# Substitutions in a nanobody designed against a bacterial ribosomal-protein-alanine N-acetyltransferase

Target sequence: MGYKLDKDEIKNGYTTEAVKRGIDIIFNDFKLHRIEANIMPKNKPSLKVVEKLGFYNEGIAYKYLKINGKWEDHIHMVLLNDKV

Starting nanobody (VHH), 126 residues: DVQLVESGGGLVQAGGSLRLSCAASGFIFKITQMYWGRQAPGKGREWVSGITGVFLFKAYASSVKGRFTISRDNAKNTLYLQMNNLKPEDTALYYCVKPDENGGLPPQDAWEFAYWGQGTQVTVSS

The two are predicted to dock like this:
Amino acid sequence: MGYKLDKDEIKNGYTTEAVKRGIDIIFNDFKLHRIEANIMPKNKPSLKVVEKLGFYNEGIAYKYLKINGKWEDHIHMVLLNDKV
Amino acid sequence: DVQLVESGGGLVQAGGSLRLSCAASGFIFKITQMYWGRQAPGKGREWVSGITGVFLFKAYASSVKGRFTISRDNAKNTLYLQMNNLKPEDTALYYCVKPDENGGLPPQDAWEFAYWGQGTQVTVSS
Repeated sequence: MGYKLDKDEIKNGYTTEAVKRGIDIIFNDFKLHRIEANIMPKNKPSLKVVEKLGFYNEGIAYKYLKINGKWEDHIHMVLLNDKV
Repeated sequence: DVQLVESGGGLVQAGGSLRLSCAASGFIFKITQMYWGRQAPGKGREWVSGITGVFLFKAYASSVKGRFTISRDNAKNTLYLQMNNLKPEDTALYYCVKPDENGGLPPQDAWEFAYWGQGTQVTVSS
């Protein structure tokens, strides 16, 4: 069984800063081109964080993952690195 | 001590598929960013894909977009790379990589200050 950290219990300021640092490492140190996040529509805090950081919506992955016995839709959010 | 053990490489014809695994230990896997890198014969090392522990971002080099999928199983402390539609230019030694967070921020050359395993060979014949 996998474990996932509950994002709702993290302070928004620290969460946004940690996420931005992760993006900077991926883009600048590892020089990768594309970051993908699949976020359930009801997870509004996570959606706000990635939207603030410039991710765009590429569509909906219907019934993307089974979470607590239910197949859940996810919004496919993407950020591209224009420097690679 | 950090240990990373890659497996799942092999010889495959072009268009084929392989799934790489990396068994990880010696650190808190579920919160750690993990990466796949590769080195082709006689070439430098390049980054292929990455996955965060928090927020669960998945990242890819343009050369593998749409063909490779990174994933993780935090219960098993295992990182995966599903490689589909393999091409001869994907031939390389593939490494599972953990950035060094204890020495500060990763340097510009993350290969130099990261932990990686012995690698697993992927050979794609035409």

Residues are numbered sequentially along each chain, without an antibody numbering scheme. All structures and outcomes described here were computed, and no affinity was measured.

The site combined a largely hydrophobic surface, including target V19, I23, I26, F30, L32 and V50, with a strand running through H33 to A37. In the starting model, binder K58 and Y60 formed backbone hydrogen bonds with this strand. Binder F55 and F57 in CDR2 lay against target V19 and V50, while binder Y35, W47 and P99 gathered around target F30. Each mutant was built on, and compared with, the best design so far, termed the current lead.

## T52→L + F57→L + W111→D

Under T52→L + F57→L + W111→D, predicted affinity rose. In CDR2, L57 kept target I35, A37 and F55 but gave up the phenylalanine's contacts with V19, I23 and V50. Position 52 traded a marginal contact with target I26 for one with G22, and CDR3 position 111 made no lasting contact in either form. Binder A59 gained target I26, while binder A110 lost F30. No single substitution could be credited, and all three were carried forward.

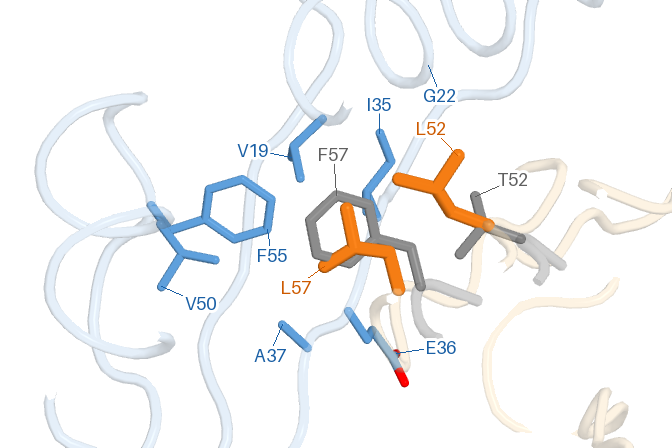
F57→L and T52→L near target G22, I35, A37 and F55, with old side chains gray, new ones orange and target residues blue. Dashes in these pictures mark polar contacts in a single prediction; the text follows the consensus of the predictions, so the two can differ.

## F55→M

With F55→M, the binder appeared in the model to bind more tightly. Methionine retained target V19, S46 and V50, exchanging T15 and V49 for Y14. Its flexible hydrophobic chain may have fitted between these helical residues better than a rigid ring. This mutant became the current lead.

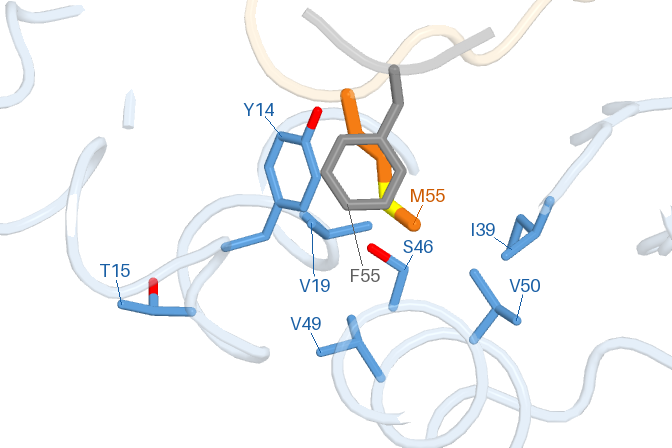
Binder F55→M among target Y14, V19, S46 and V50.

## K58→T

Predicted affinity for the K58→T mutant stayed about the same. The hydrogen bond to target E36 persisted, as expected of a bond between backbones, although binder M55 lost target V50. Lysine was retained.

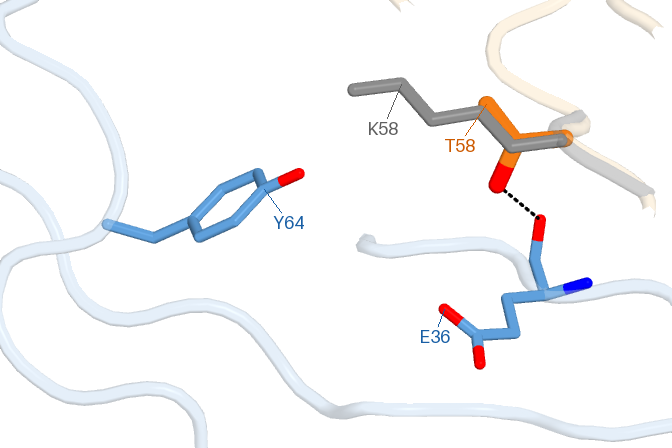
Binder K58→T beside target E36 and Y64.

## K58→R + A59→G + G104→E

The K58→R + A59→G + G104→E form was predicted to grip the target less tightly and was discarded. R58 preserved the backbone bond, and E104 lost only a glancing contact with target I25. Glycine at 59, however, merely grazed target I26 and L32, where alanine had been seated, and binder Y35 also lost L32. The missing methyl group was a plausible cause, though it was not tested alone.

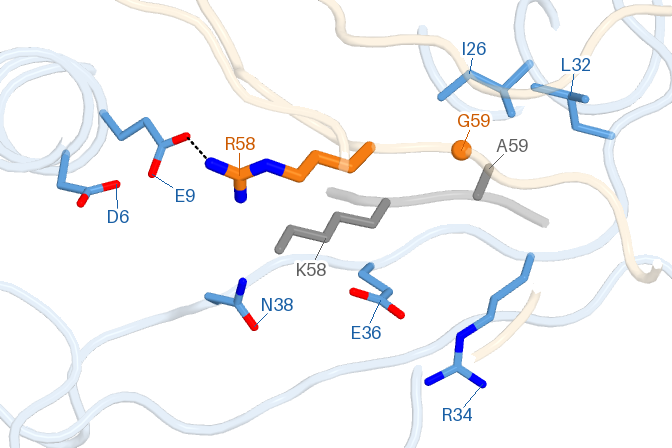
Binder K58→R and A59→G with target I26, L32, R34 and E36.

## Y35→M + L105→Y

Following Y35→M + L105→Y, the binder was expected to bind far less tightly. Y35 in CDR1 had rested against target F30 and L32, whereas L105 in CDR3 had only brushed D29. The mutant could not be placed reliably, so the lost ring at 35 could not be distinguished from the added bulk at 105 as a cause. Neither was kept.

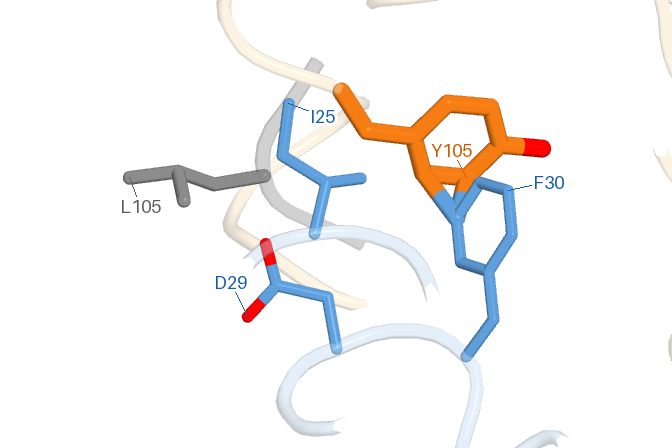
Binder L105→Y near target I25, D29 and F30.

## Y35→I + L105→P + P106→W

Under Y35→I + L105→P + P106→W, computed affinity fell sharply, and the lead was unchanged. No dependable binding mode emerged. Besides removing the ring at 35, these substitutions replaced the proline lying against target D29 and F30 and moved a backbone constraint along CDR3, possibly disturbing both loops around F30.

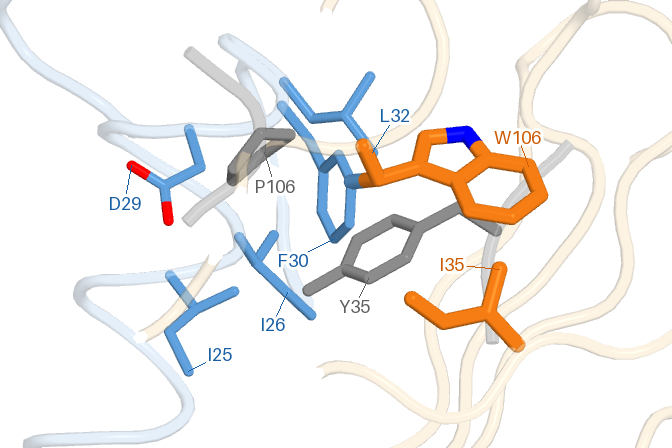
Binder Y35→I and P106→W with target I26, D29, F30 and L32.

## V54→A + G103→K

With V54→A + G103→K, the modelled binder appeared to bind about as tightly. A54 in CDR2 turned a faint contact with target Y14 into a closer one with a backbone hydrogen bond, while K103 lost the glycine's slight contact with target I25. The new bond brought no evident net benefit, and neither substitution was adopted.

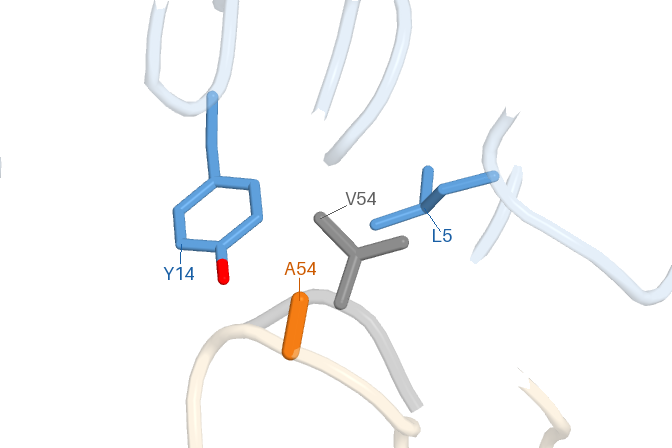
Binder V54→A beside target L5 and Y14.

## K58→N

Predicted affinity for the K58→N mutant was essentially unchanged, as was the lead. Like threonine, asparagine maintained the backbone bond to target E36, suggesting that the lysine's charge mattered little in this background.

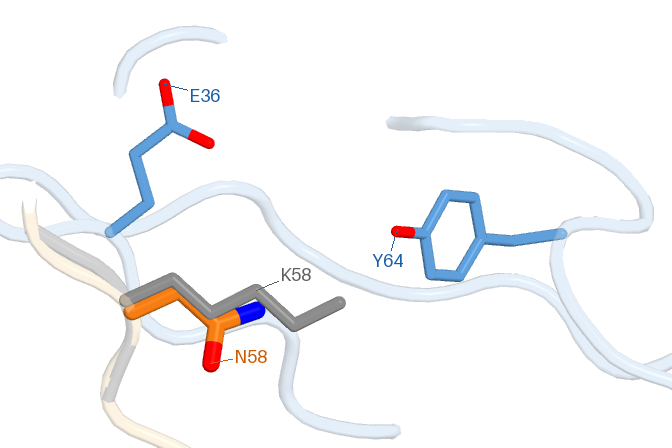
Binder K58→N beside target E36 and Y64.

## F29→V + G104→P

The F29→V + G104→P form was predicted to grip the target more tightly and became the current lead. Neither V29 in CDR1 nor P104 in CDR3 made a persistent contact, but binder L105 now settled against target I25 and D29, and binder P107 against F30. Proline may have stiffened CDR3 in a favorable shape, although a contribution from V29 could not be excluded.

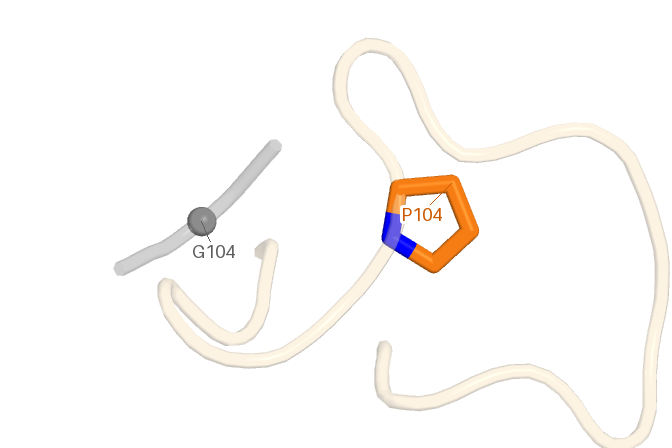
Binder G104→P, with the old binder laid onto the new pose and no target residue close enough to draw.

## L52→N + A59→T + L105→E

Following L52→N + A59→T + L105→E, predicted binding was much weaker, with no trustworthy pose, and the mutant was dropped. Each substitution put a polar group at a nonpolar contact: binder 52 against target G22, 59 against I26 and L32, and 105 against I25. E105 might also have been repelled by target D29, but the individual costs were unresolved.

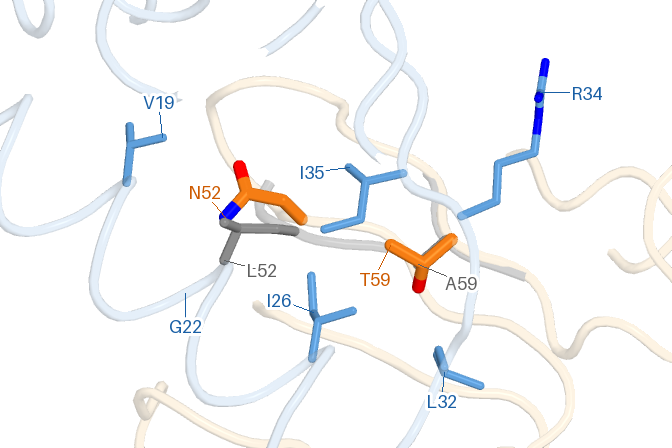
Binder L52→N and A59→T, laid onto the earlier pose, near target G22, I26 and L32.

## Y35→F + L57→A

Under Y35→F + L57→A, predicted affinity declined, and neither substitution was kept. F35 held target I26 and F30 but lost L32. Leucine at 57 had reached target I23, I35, A37 and F55, whereas alanine only skimmed the strand, probably leaving a hydrophobic hollow unfilled. Contacts of binder L52, A59 and L105 also rearranged, and the missing hydroxyl at 35 may have contributed.

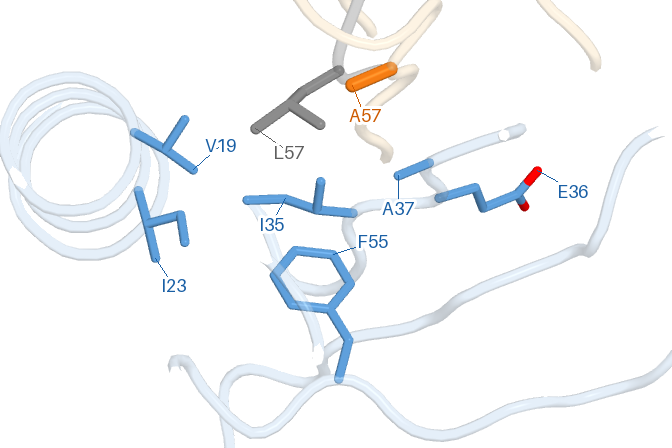
Binder L57→A among target I23, I35, A37 and F55.

## Y35→W + V54→T + L56→V

With Y35→W + V54→T + L56→V, the binder appeared in the model to bind far less tightly. W35 kept the tyrosine's partners, T54 gained target I10 and hydrogen bonds to Y14, and V56 in CDR2 remained peripheral. The pose shifted, however, and binder M55, L57 and L105 lost target S46, I23 and D29, respectively. The local gains evidently did not compensate, and the lead stood.

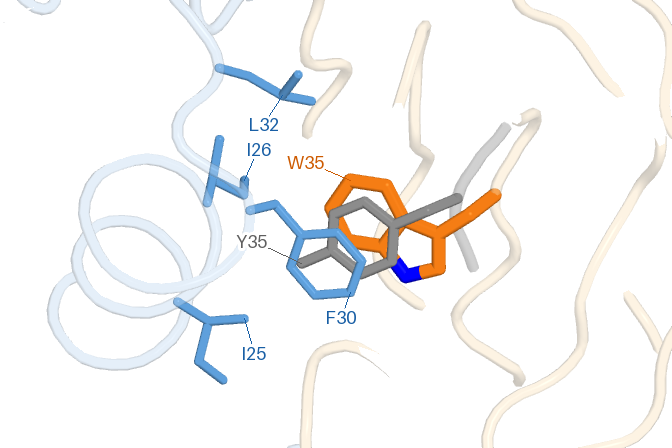
Binder Y35→W with target I26, F30 and L32.

## M55→T

Predicted affinity for the M55→T mutant dropped. Methionine had reached target V19, S46, V49 and V50, but threonine met only Y14. The pose moved, separating binder Y35 from target I26 and L32, and binder L57 from I23. A short, polar side chain seemed unable to anchor this end of the interface, and methionine was retained.

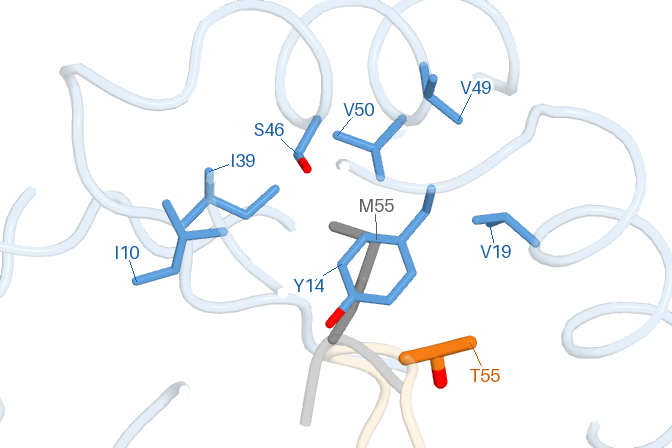
Binder M55→T with target Y14, V19, S46, V49 and V50.

## L52→K

The L52→K form was predicted to grip the target far less tightly and had no credible docked arrangement. Leucine had lain over target G22, where the absence of a side chain exposes the helix surface. Lysine probably brought a poorly solvated charge into this nonpolar patch, close to target R21. Leucine was kept.

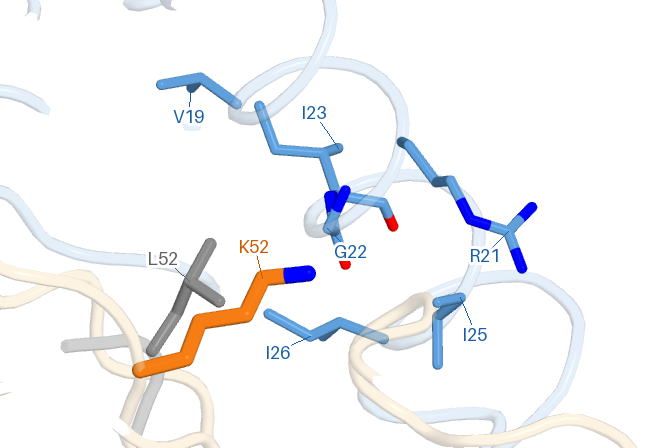
Binder L52→K, laid onto the earlier pose, near target R21, G22 and I26.

## Y35→W + L56→R + L105→F

Following Y35→W + L56→R + L105→F, the binder was expected to bind much more weakly, and the lead stood. Its placement was too uncertain to assign contacts. Larger rings may have crowded the target surface from I25 to L32, and any attraction between R56 and target E36, which leucine had grazed, did not offset the loss.

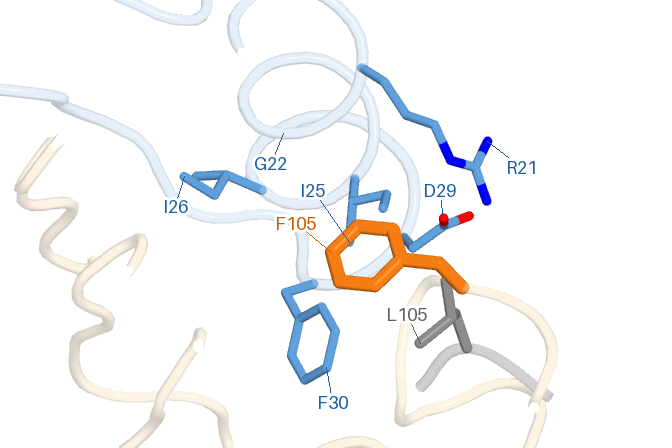
Binder L105→F, laid onto the earlier pose, near target I25, D29 and F30.

## G53→S + L57→Y + L105→I

Under G53→S + L57→Y + L105→I, computed affinity fell steeply, no reliable complex was obtained, and nothing was carried forward. Phenylalanine had fitted at 57 in the starting design, so the tyrosine's hydroxyl, facing a hydrophobic hollow, was a likelier problem than its ring. Replacing G53, which had no lasting contact, or changing the branching at 105 could also have distorted the loops.

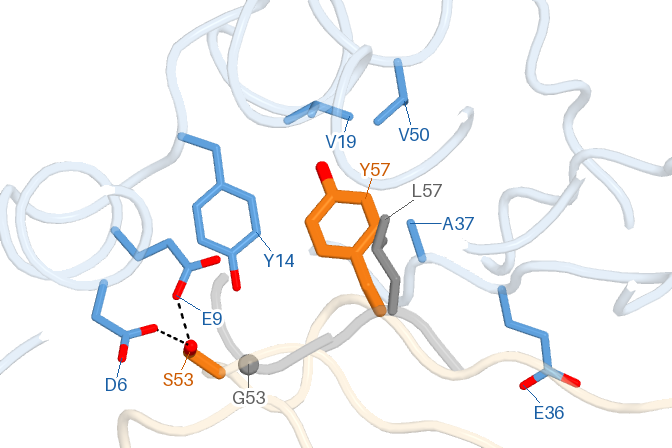
Binder L57→Y and G53→S with target V19, E36, A37 and V50.

## Y35→T + M55→L

With Y35→T + M55→L, the modelled binder appeared to bind far less tightly and was set aside. No convincing pose was found. Threonine probably could not span target I26, F30 and L32 as tyrosine had, so the result did not establish whether leucine alone would serve at 55.

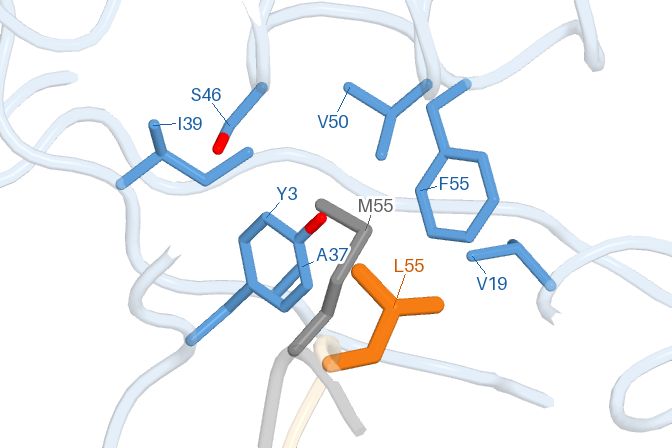
Binder M55→L near target V19, S46 and V50.

## K58→Y

Predicted affinity for the K58→Y mutant decreased. Tyrosine kept the backbone bond and lay against target E36, but lacked the hydrogen bond to target Y64 that lysine made in this lead. The pose shifted, with binder Y35 losing target I26 and L32, and binder M55 losing S46. Since threonine and asparagine had been tolerated earlier, ring bulk was the likelier cause. Lysine was retained.

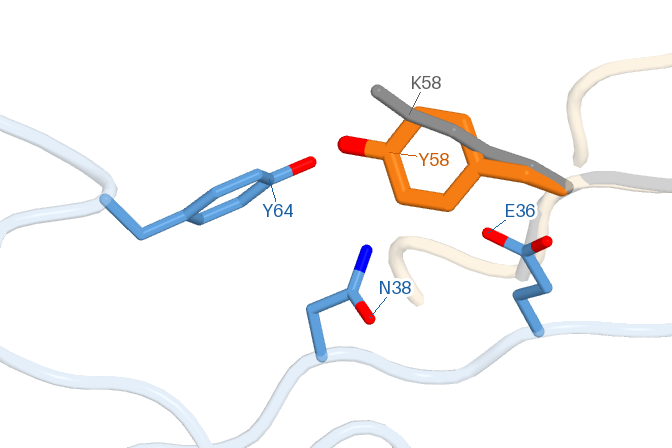
Binder K58→Y beside target E36, N38 and Y64.

## The final design and the preferences of the target

The best design carried F29→V + T52→L + F55→M + F57→L + G104→P + W111→D. Its interface was modelled with confidence, and it was predicted to bind far more tightly than the starting nanobody.

Final sequence: DVQLVESGGGLVQAGGSLRLSCAASGFIVKITQMYWGRQAPGKGREWVSGILGVMLLKAYASSVKGRFTISRDNAKNTLYLQMNNLKPEDTALYYCVKPDENGPLPPQDADEFAYWGQGTQVTVSS

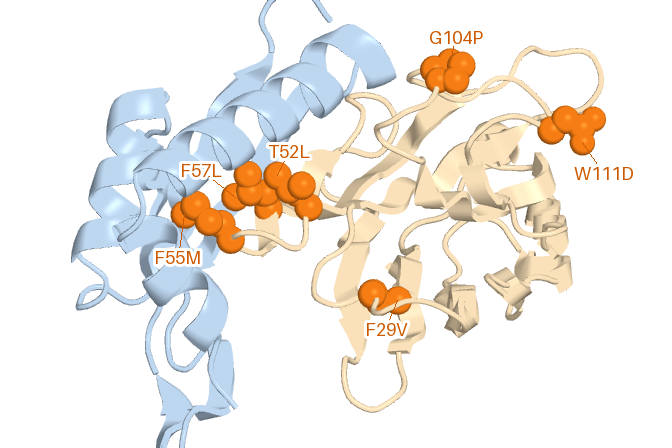
The final complex, with the target pale blue, the binder pale orange and side chains differing from the start as orange spheres.

The predictions favored hydrophobic side chains of matched size in CDR2: methionine at 55 against target V19, S46, V49 and V50, leucine at 57 against I23, I35, A37 and F55, leucine at 52 over G22, and alanine at 59 against I26 and L32. Binder 58 and 60 paired with the target strand through their backbones, and 58 accepted lysine, threonine or asparagine.

Around target F30, the favored arrangement combined binder Y35 and W47 with a proline-rich CDR3 that laid L105 against target I25 and D29. Every mutant replacing Y35 or L105 fared worse, although each carried other substitutions.

The clearest features to avoid were lysine at 52, threonine at 55 and tyrosine at 58. Combined substitutions also argued against shrinking 57 to alanine or 59 to glycine. New hydrogen bonds to target Y14 brought no predicted net gain, suggesting that preserving the hydrophobic fit and the pose mattered more.